The target was the sigma subunit of an AP complex from Parabasalia, with the sequence: MIYGFFVINENGDIRLARAYVEMSQETRNRLAHEVFRMVSTRASNLCNILPGDGITSYEFQRKVSIVYRAYASLFVITVVDECENPLAMLDIIHTFVEVLNGCFKDVSEVQLAFNPDKALQVLDSLINGGLIFETQTDVALSRLAEENAQDKRFGIKMNIPAK

The starting design was a 90-residue minibinder: GITPELMREFLELSIKYLENQDPDDFMVRMDLKDSREMLEILDDGDDDEDAPELQQQVVQHAYVMARIARRRGEDEDLKKAARKLLEAAQ

Predicted starting complex, target first:
């Protein structure tokens, strides 16, 4: 199970945050900042999987790990239990950024800051209730394109590349 | 097992593949940066200190490159190099 999914810039500013276990928004933000501190000083050649034993912001009922990747100035950080395959989580992180890239012409923290609903829509196209239900970038992009083409009330037209 | 030669072959083919993609594409830039950084670490003469972590990153990158190639166009040399690497990782 995925417990948390965070996108945080190099300055520690939260650009996207989802908790899939019950916690207050304040607790969620403390968790996001804590995991950012744990990952932000690591070299790119180090393992992208950390034990979560040092996390103090939230009491997890199972052992957790932190699985993350850095993309330019953005850290994509997940907190997962022992039931999740860490390599599969790294693949989902890459797929998430790839779907973002298909929806925004340029992936940047500014775009995420001004379009938090669109960024959350991308995340929700892959993960529901802490469970991965879509792993293919093109399938997620096609679904997002259909959702936004049919509902102009949301106002944001997604730039989904043809094929 | 995984050897520096297998990793170098795969990383060099990954770099070549990504250099033929759109340089303005964010994912192309990020995956190319990752490929180059892994190759730089490999070429800096890493002994035993960093080898297991680099091998794990390169294996994960092989899965990433396979997904990219399915979307953007298959490359037979890259596919062979990735397969050799993943088979050696077993």
């Amino acid at each position: 199970m995925i417990y948390g999914f965070f996108v945080i810039n190099e300055n520690g500013d939260i650009r996207l945050a989802r908790a899939y276990v019950e916690m207050s928004q304040e607790t969620r933000n403390r968790l996001a900042h804590e995991v950012f501190r744990m990952v932000s000083t690591r070299a790119s050649n180090l393992c992208n999987i950390l034990p979560g034993d040092g996390i103090t912001s939230y009491e997890f009922q199972r052992k957790v790990s932190i699985v993350y990747r850095a993309y330019a100035s953005l850290f994509v950080i997940t907190v997962v239990d022992e039931c999740e395959n860490p390599l599969a989580m790294l693949d989902i992180i890459h797929t998430f950024v790839e779907v973002l890239n298909g929806c925004f012409k340029d992936v940047s923290e500014v775009q995420l800051a001004f379009n938090p609903d669109k960024a959350l829509q991308v995340l929700d196209s892959l993960i529901n209730g802490g469970l991965i239900f879509e792993t293919q970038t093109d399938v997620a992009l096609s679904r997002l394109a259909e959702e936004n083409a049919q509902d102009k009330r949301f106002g944001i037209k997604m730039n989904i590349p043809a094929k | 097992g995984i050897t520096p030669e297998l990793m170098r072959e795969f990383l060099e083919l990954s770099i070549k593949y990504l250099e033929n993609q759109d340089p303005d594409d964010f994912m192309v830039r990020m995956d190319l940066k990752d490929s180059r950084e892994m190759l730089e670490i490999l070429d800096d003469g890493d002994d035993d200190e960093d080898a297991p972590e680099l091998q794990q990153q390169v294996v994960q990158h092989a899965y990433v490159m396979a997904r990219i190639a399915r979307r953007r166009g298959e490359d037979e040399d890259l596919k062979k190099a990735a397969r050799k690497l993943l088979e050696a990782a077993q």

The site ran from a target loop around Asn45, Leu46 and Cys47, across a strand bearing Arg69 and Tyr71, to a helical surface extending from Leu87 to Asn101. The binder met it mainly with its second and third helices. Nothing was measured in the laboratory, and every structure and outcome described here was computed.

The E37Q mutant was set against the starting design, and its predicted binding was superior. Neither Glu37 nor Gln37, in the binder's second helix, made steady contact with the target. The swap removed a negative charge, but the contacts did not explain the gain. This mutant became the current lead.

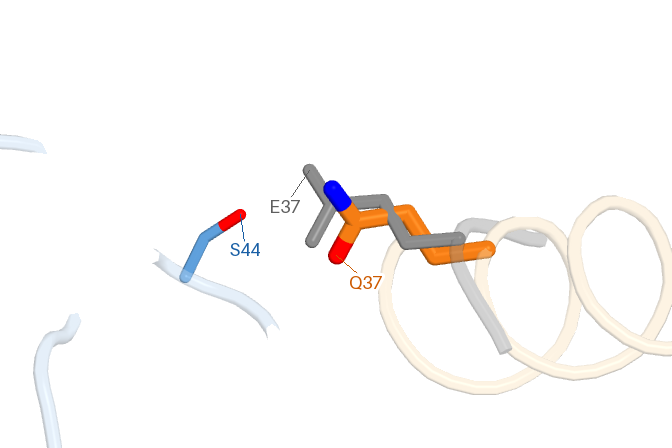
E37Q near the target's Ser44, with the old side chain gray, the new one orange and target residues blue. These views use one predicted model apiece and draw its polar contacts as dashes; the text follows the consensus of the predictions, so the two can differ.

Upon D34M, L54M and Q60E, the complex was predicted to form more readily. In the third helix, Gln60 had packed against the target's Leu90, whereas Glu60 also reached Cys47, Asn48, Ile49 and Leu87 and hydrogen-bonded to the Asn48 backbone. Met54 grazed the target's Asn45, where Leu54 had made no lasting contact. In the second helix, Met34 traded a salt bridge with the target's Arg69 for packing on Tyr71. A closer fit to the target loop may have helped, although the swaps could not be credited separately here. All three were carried forward.

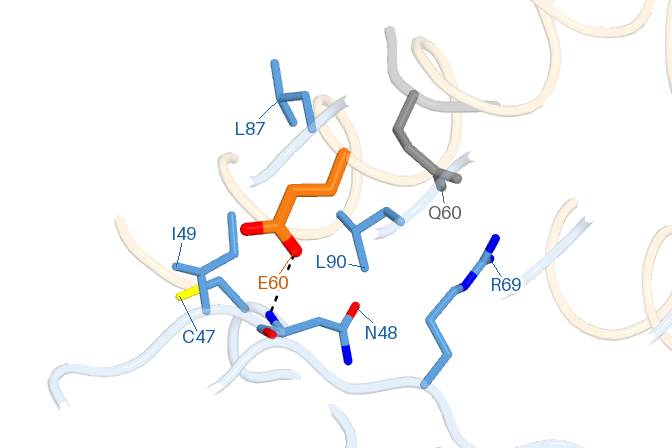
Q60E with the target's Cys47, Asn48, Ile49, Arg69, Leu87 and Leu90.

With D24E, D31S and R72H, predicted affinity fell sharply, and the binder could no longer be placed reliably on the target. Asp24 had lain in a loop without steady contacts, but Asp31 had packed against and hydrogen-bonded to the target's His94, and Arg72 had paired with its Glu98. The shorter serine and largely neutral histidine might have failed to replace these interactions, but no single cause could be assigned. The current lead was retained.

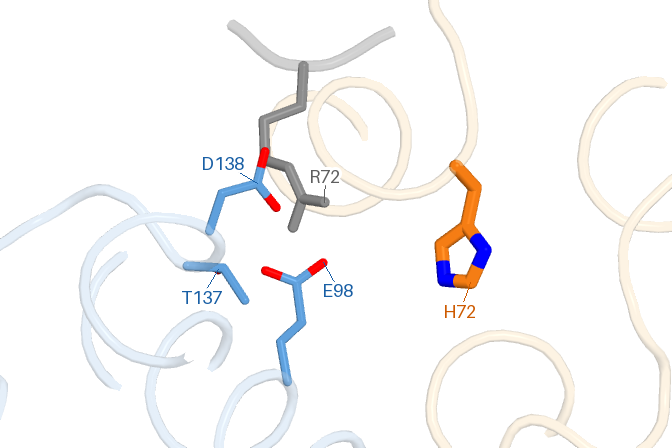
R72H, overlaid on the earlier design's pose, with the target's Glu98, Thr137 and Asp138.

With F10L, M30H and D75P, the binder was expected to hold the target more firmly. Only position 30, in the second helix, touched the target: methionine had packed on Tyr71 and Ala72, and histidine kept Tyr71 alone. Elsewhere, the binder's Asp50 settled against the target's Leu46 and its Glu53 formed a backbone hydrogen bond with Cys47, while Met34 left Tyr71. The gain may have come from this adjusted fit, with no one swap demonstrably responsible. The mutant became the current lead.

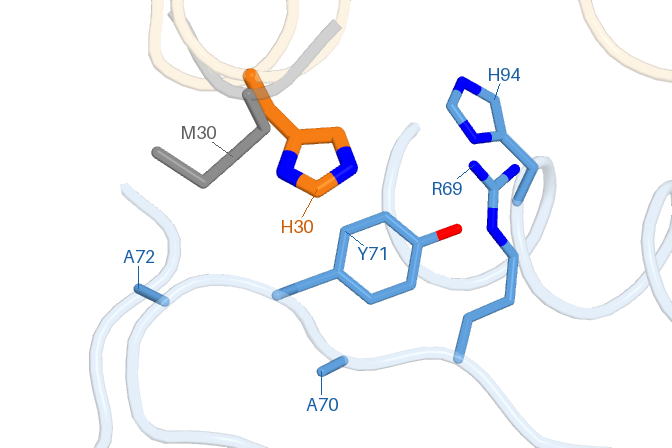
M30H with the target's Arg69, Ala70, Tyr71, Ala72 and His94.

When R67N, R71A and R72Q were introduced, computed affinity dropped. Arg67 and Arg71, in the third helix, had both formed salt bridges with the target's Asp91. Asn67 still packed there, but Ala71 only brushed the target's Gln136, and Gln72, replacing an arginine without a steady partner in this lead, only brushed Glu98. The binder's Glu60 also lost a hydrogen bond to the target's Asn48. Removing positive charge opposite an acidic patch plausibly caused the decline, and the swaps were discarded.

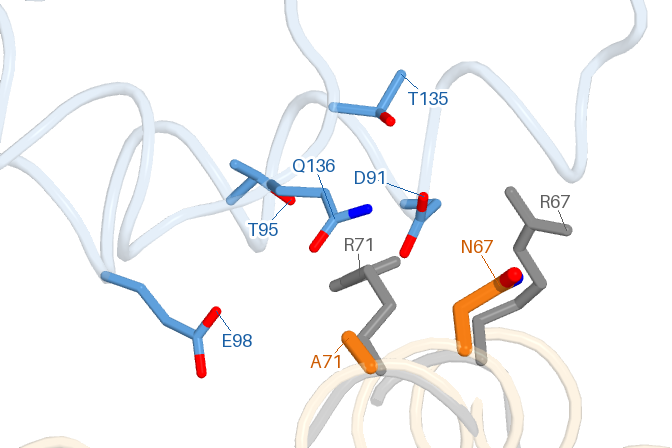
R71A and R67N with the target's Asp91, Thr95, Glu98, Thr135 and Gln136.

The M54L mutant was predicted to bind far more weakly than the current lead. Met54 had come to rest on the target's Asn45, and the restored leucine made no steady contact. The binder's Asp50 also lost the target's Leu46, and Glu53 lost a salt bridge with Arg42. This reversal isolated one of the earlier swaps and suggested that the longer, unbranched methionine helped seat the third helix against the target loop. Met54 was kept.

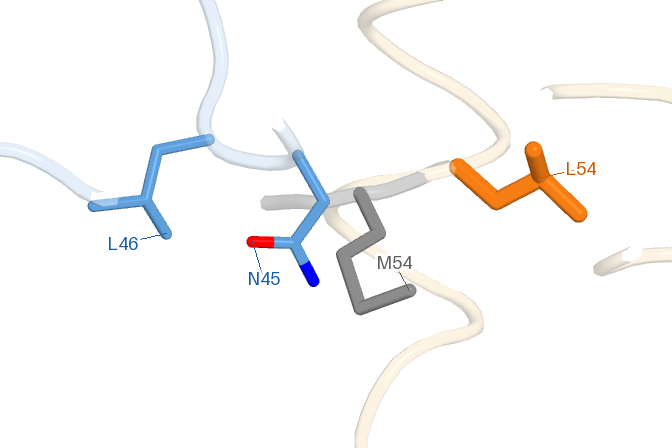
M54L with the target's Asn45 and Leu46.

Upon E60M, the modelled complex formed much less readily. Methionine preserved packing on the target's Cys47, Ile49, Leu87 and Leu90, but lost all contact with Asn48, including the hydrogen bonds to its backbone and side chain. The binder's Glu53 and Gln57 each lost an interaction with Cys47 as well. Despite its hydrophobic neighbours, this position appeared to need a polar tip to anchor the loop, and Glu60 stayed.

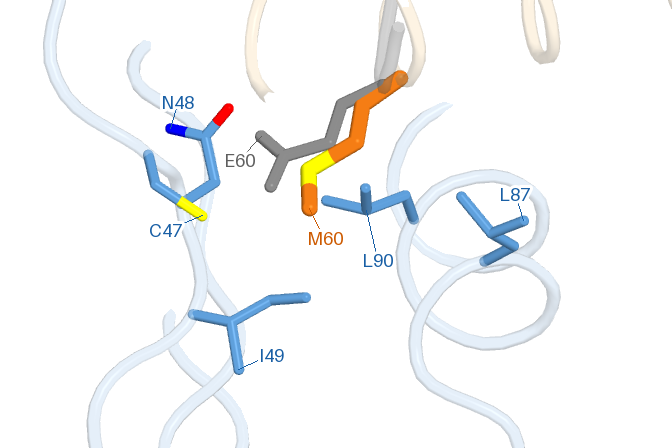
E60M with the target's Cys47, Asn48, Ile49, Leu87 and Leu90.

With F26R, predicted affinity fell steeply, and no dependable binding pose emerged. Phe26, at the start of the second helix, had packed against the target's Tyr71, Ala72 and Val107. A flexible, charged arginine was probably a poor substitute for an aromatic ring on this largely nonpolar patch. The swap was dropped.

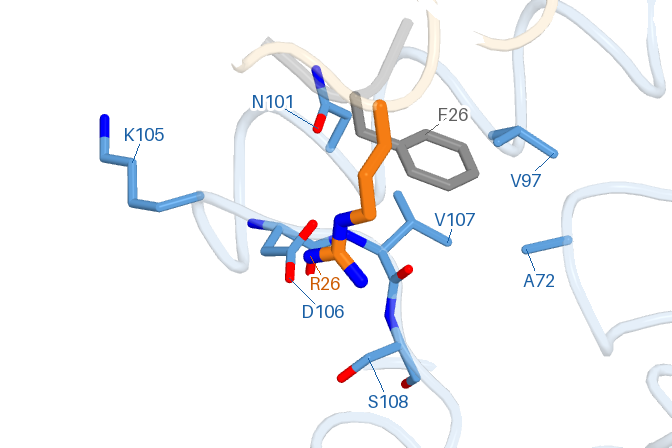
F26R, overlaid on the earlier design's pose, with target residues including Ala72, Val97, Asn101 and Val107.

With D31Y, D50P and E60D, the binder was computed to hold the target far less firmly. Tyr31 kept the hydrogen bond to the target's His94, added packing there and removed a like-charge approach to Glu98. Pro50, however, lost the target's Leu46, and Asp60 exchanged the whole glutamate network for a salt bridge with Arg69. Aspartate, one methylene shorter, seemed unable to reach Asn48, so charge alone probably did not suffice, although the other swaps may have shared in the loss. None was kept.

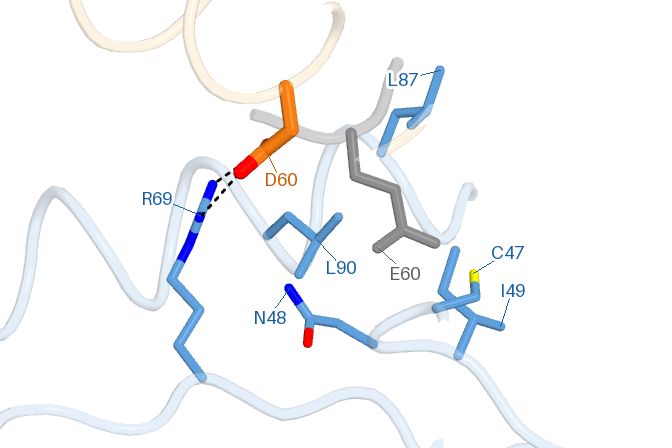
E60D with the target's Cys47, Asn48, Ile49, Arg69, Leu87 and Leu90.

When I68A was put into the binder, expected affinity rose. Ile68, in the third helix, had packed on the target's His94, whereas alanine only skimmed His94 and Glu98. The binder's Val64 now packed against the target's Arg69, its Arg71 gained a salt bridge with Glu98, and its Asp31 no longer crowded that same acid. Removing bulk may have let the helix settle more favorably. The two changes around Glu98 had also accompanied M54L, however, so they did not guarantee improvement. This mutant became the current lead.

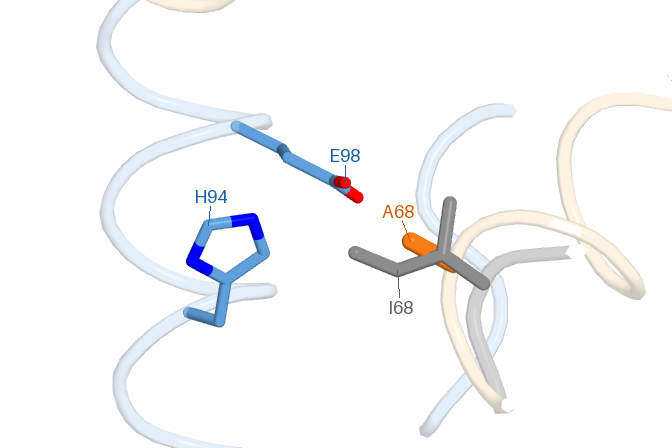
I68A with the target's His94 and Glu98.

The mutant combining H30F, E60L and R71I was far inferior to the current lead in predicted binding. Phe30 still packed on the target's Tyr71 but lacked the hydrogen bond that His30 now made to the Ala70 backbone. Leu60 retained only the target's Leu87 and Leu90. Ile71 kept Gln136 but gave up salt bridges with Asp91 and Glu98 and a hydrogen bond to Thr95. Each swap replaced a polar interaction with packing alone, which probably explained the combined loss, and all were set aside.

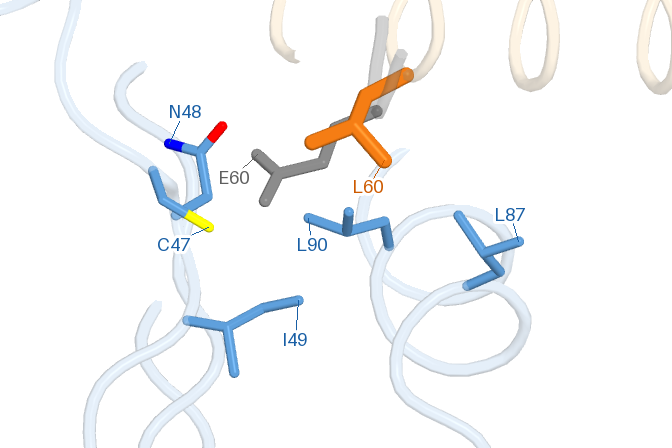
E60L with the target's Cys47, Asn48, Ile49, Leu87 and Leu90.

Upon E53S, the complex was predicted to form about as readily as before. Serine, early in the third helix, lost the salt bridge with the target's Arg42 and the packing on Cys47, yet still lay against Leu46 and hydrogen-bonded to the Cys47 backbone. The salt bridge therefore seemed dispensable while the loop remained engaged. The current lead was unchanged.

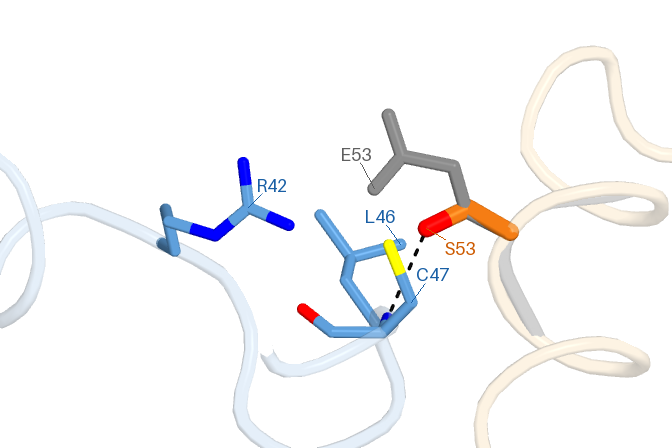
E53S with the target's Arg42, Leu46 and Cys47.

With Y63F, computed affinity stayed roughly where it was. Both rings packed from the third helix onto the target's Leu87, suggesting that the tyrosine hydroxyl added little. Tyr63 was retained.

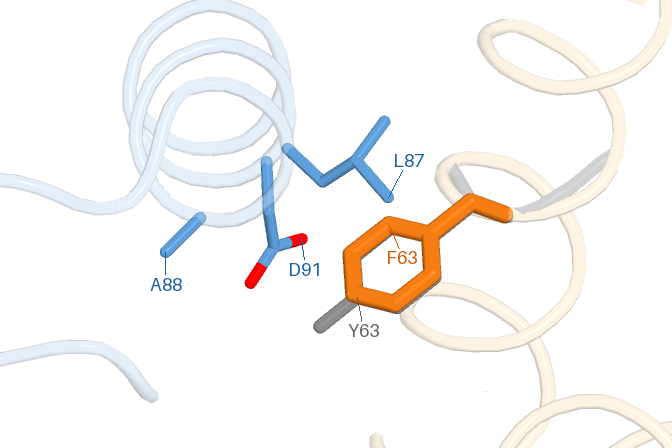
Y63F with the target's Leu87, Ala88 and Asp91.

With D25G, the binder was expected to hold the target about as firmly. Asp25, in the loop before the second helix, had hydrogen-bonded to the target's Asn101, while glycine merely grazed Asp106. The binder's Asp31 lost its bond to His94, but the Phe26 backbone gained one to Asp106. The lost bonds were apparently either minor or offset, and the swap was not adopted.

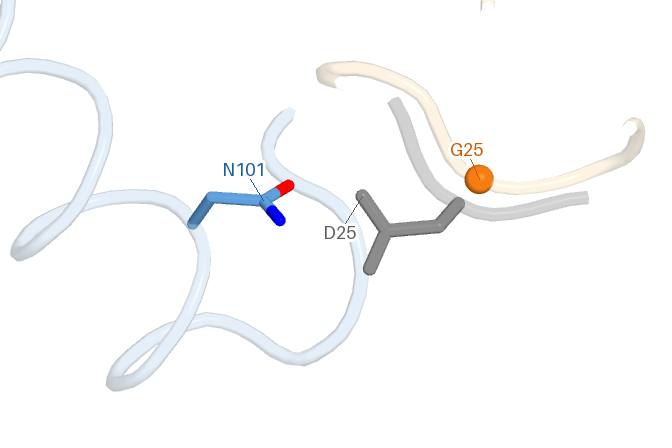
D25G with the target's Asn101.

When F26E, Q56L and R71N were introduced, predicted affinity fell greatly, leaving no trustworthy model of the complex. Phe26 had covered the target's nonpolar patch, Gln56 had packed on its Cys47, and Arg71 had bridged its Asp91 and Glu98. The result agreed with the earlier losses on placing a charge at position 26 or removing one at 71, without showing which swap mattered most. The current lead stood.

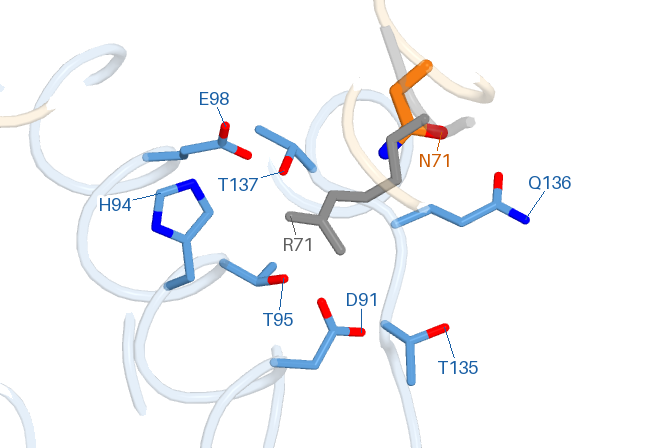
R71N with target residues including Asp91, Thr95, Glu98 and Gln136.

The M27H mutant was predicted to bind far less well than the current lead, and its position on the target was uncertain. Met27, in the second helix, had packed against the target's His94, Val97, Glu98 and Asn101. A rigid, polar imidazole probably could not follow this helical surface as the flexible, nonpolar methionine had. The swap was rejected.

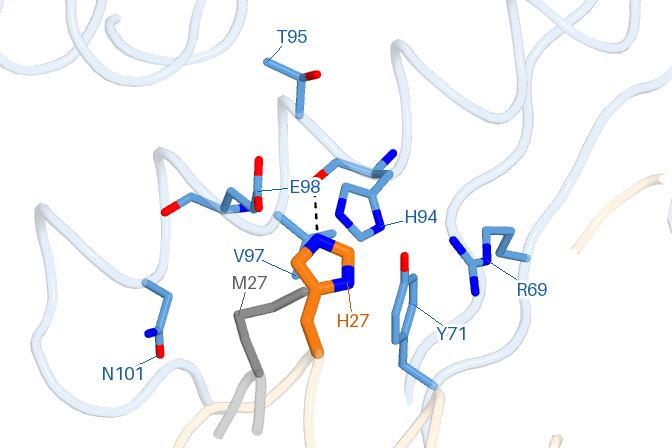
M27H with target residues including His94, Val97, Glu98 and Asn101.

The best design overall was thus the lead established by I68A, which carried F10L, M30H, D34M, E37Q, L54M, Q60E, I68A and D75P. Its modelled interface was confident, and its predicted binding far exceeded that of the starting design. Its sequence was: GITPELMRELLELSIKYLENQDPDDFMVRHDLKMSRQMLEILDDGDDDEDAPEMQQQVVEHAYVMARAARRRGEPEDLKKAARKLLEAAQ

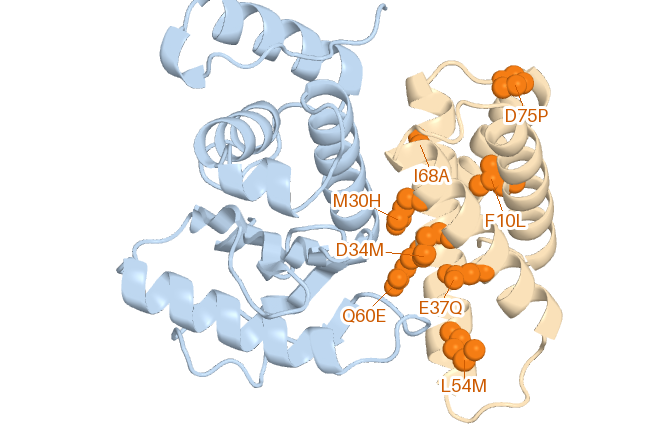
The final complex, with the target pale blue, the binder pale orange and the side chains that differ from the start shown as orange spheres.

Taken together, the predictions favored nonpolar anchors on the binder's second helix, with an aromatic Phe26 against the target's Tyr71, Ala72 and Val107 and a flexible Met27 along His94 and Val97. On the third helix, they favored Met54 against the target's Asn45 and a Glu60 long and polar enough to bond with Asn48. A small residue was preferred at binder position 68. Arginines at 67 and 71 appeared to suit the target's acidic Asp91 and Glu98, and His30 offered a bond to its Ala70 backbone, although these were tested only in combination. Binder positions 25, 53 and 63 tolerated the swaps tried. The changes to avoid, on this computed evidence, were charge at 26, histidine at 27, leucine at 54, a nonpolar or shorter side chain at 60, and loss of the positive charges facing the target's acidic patch.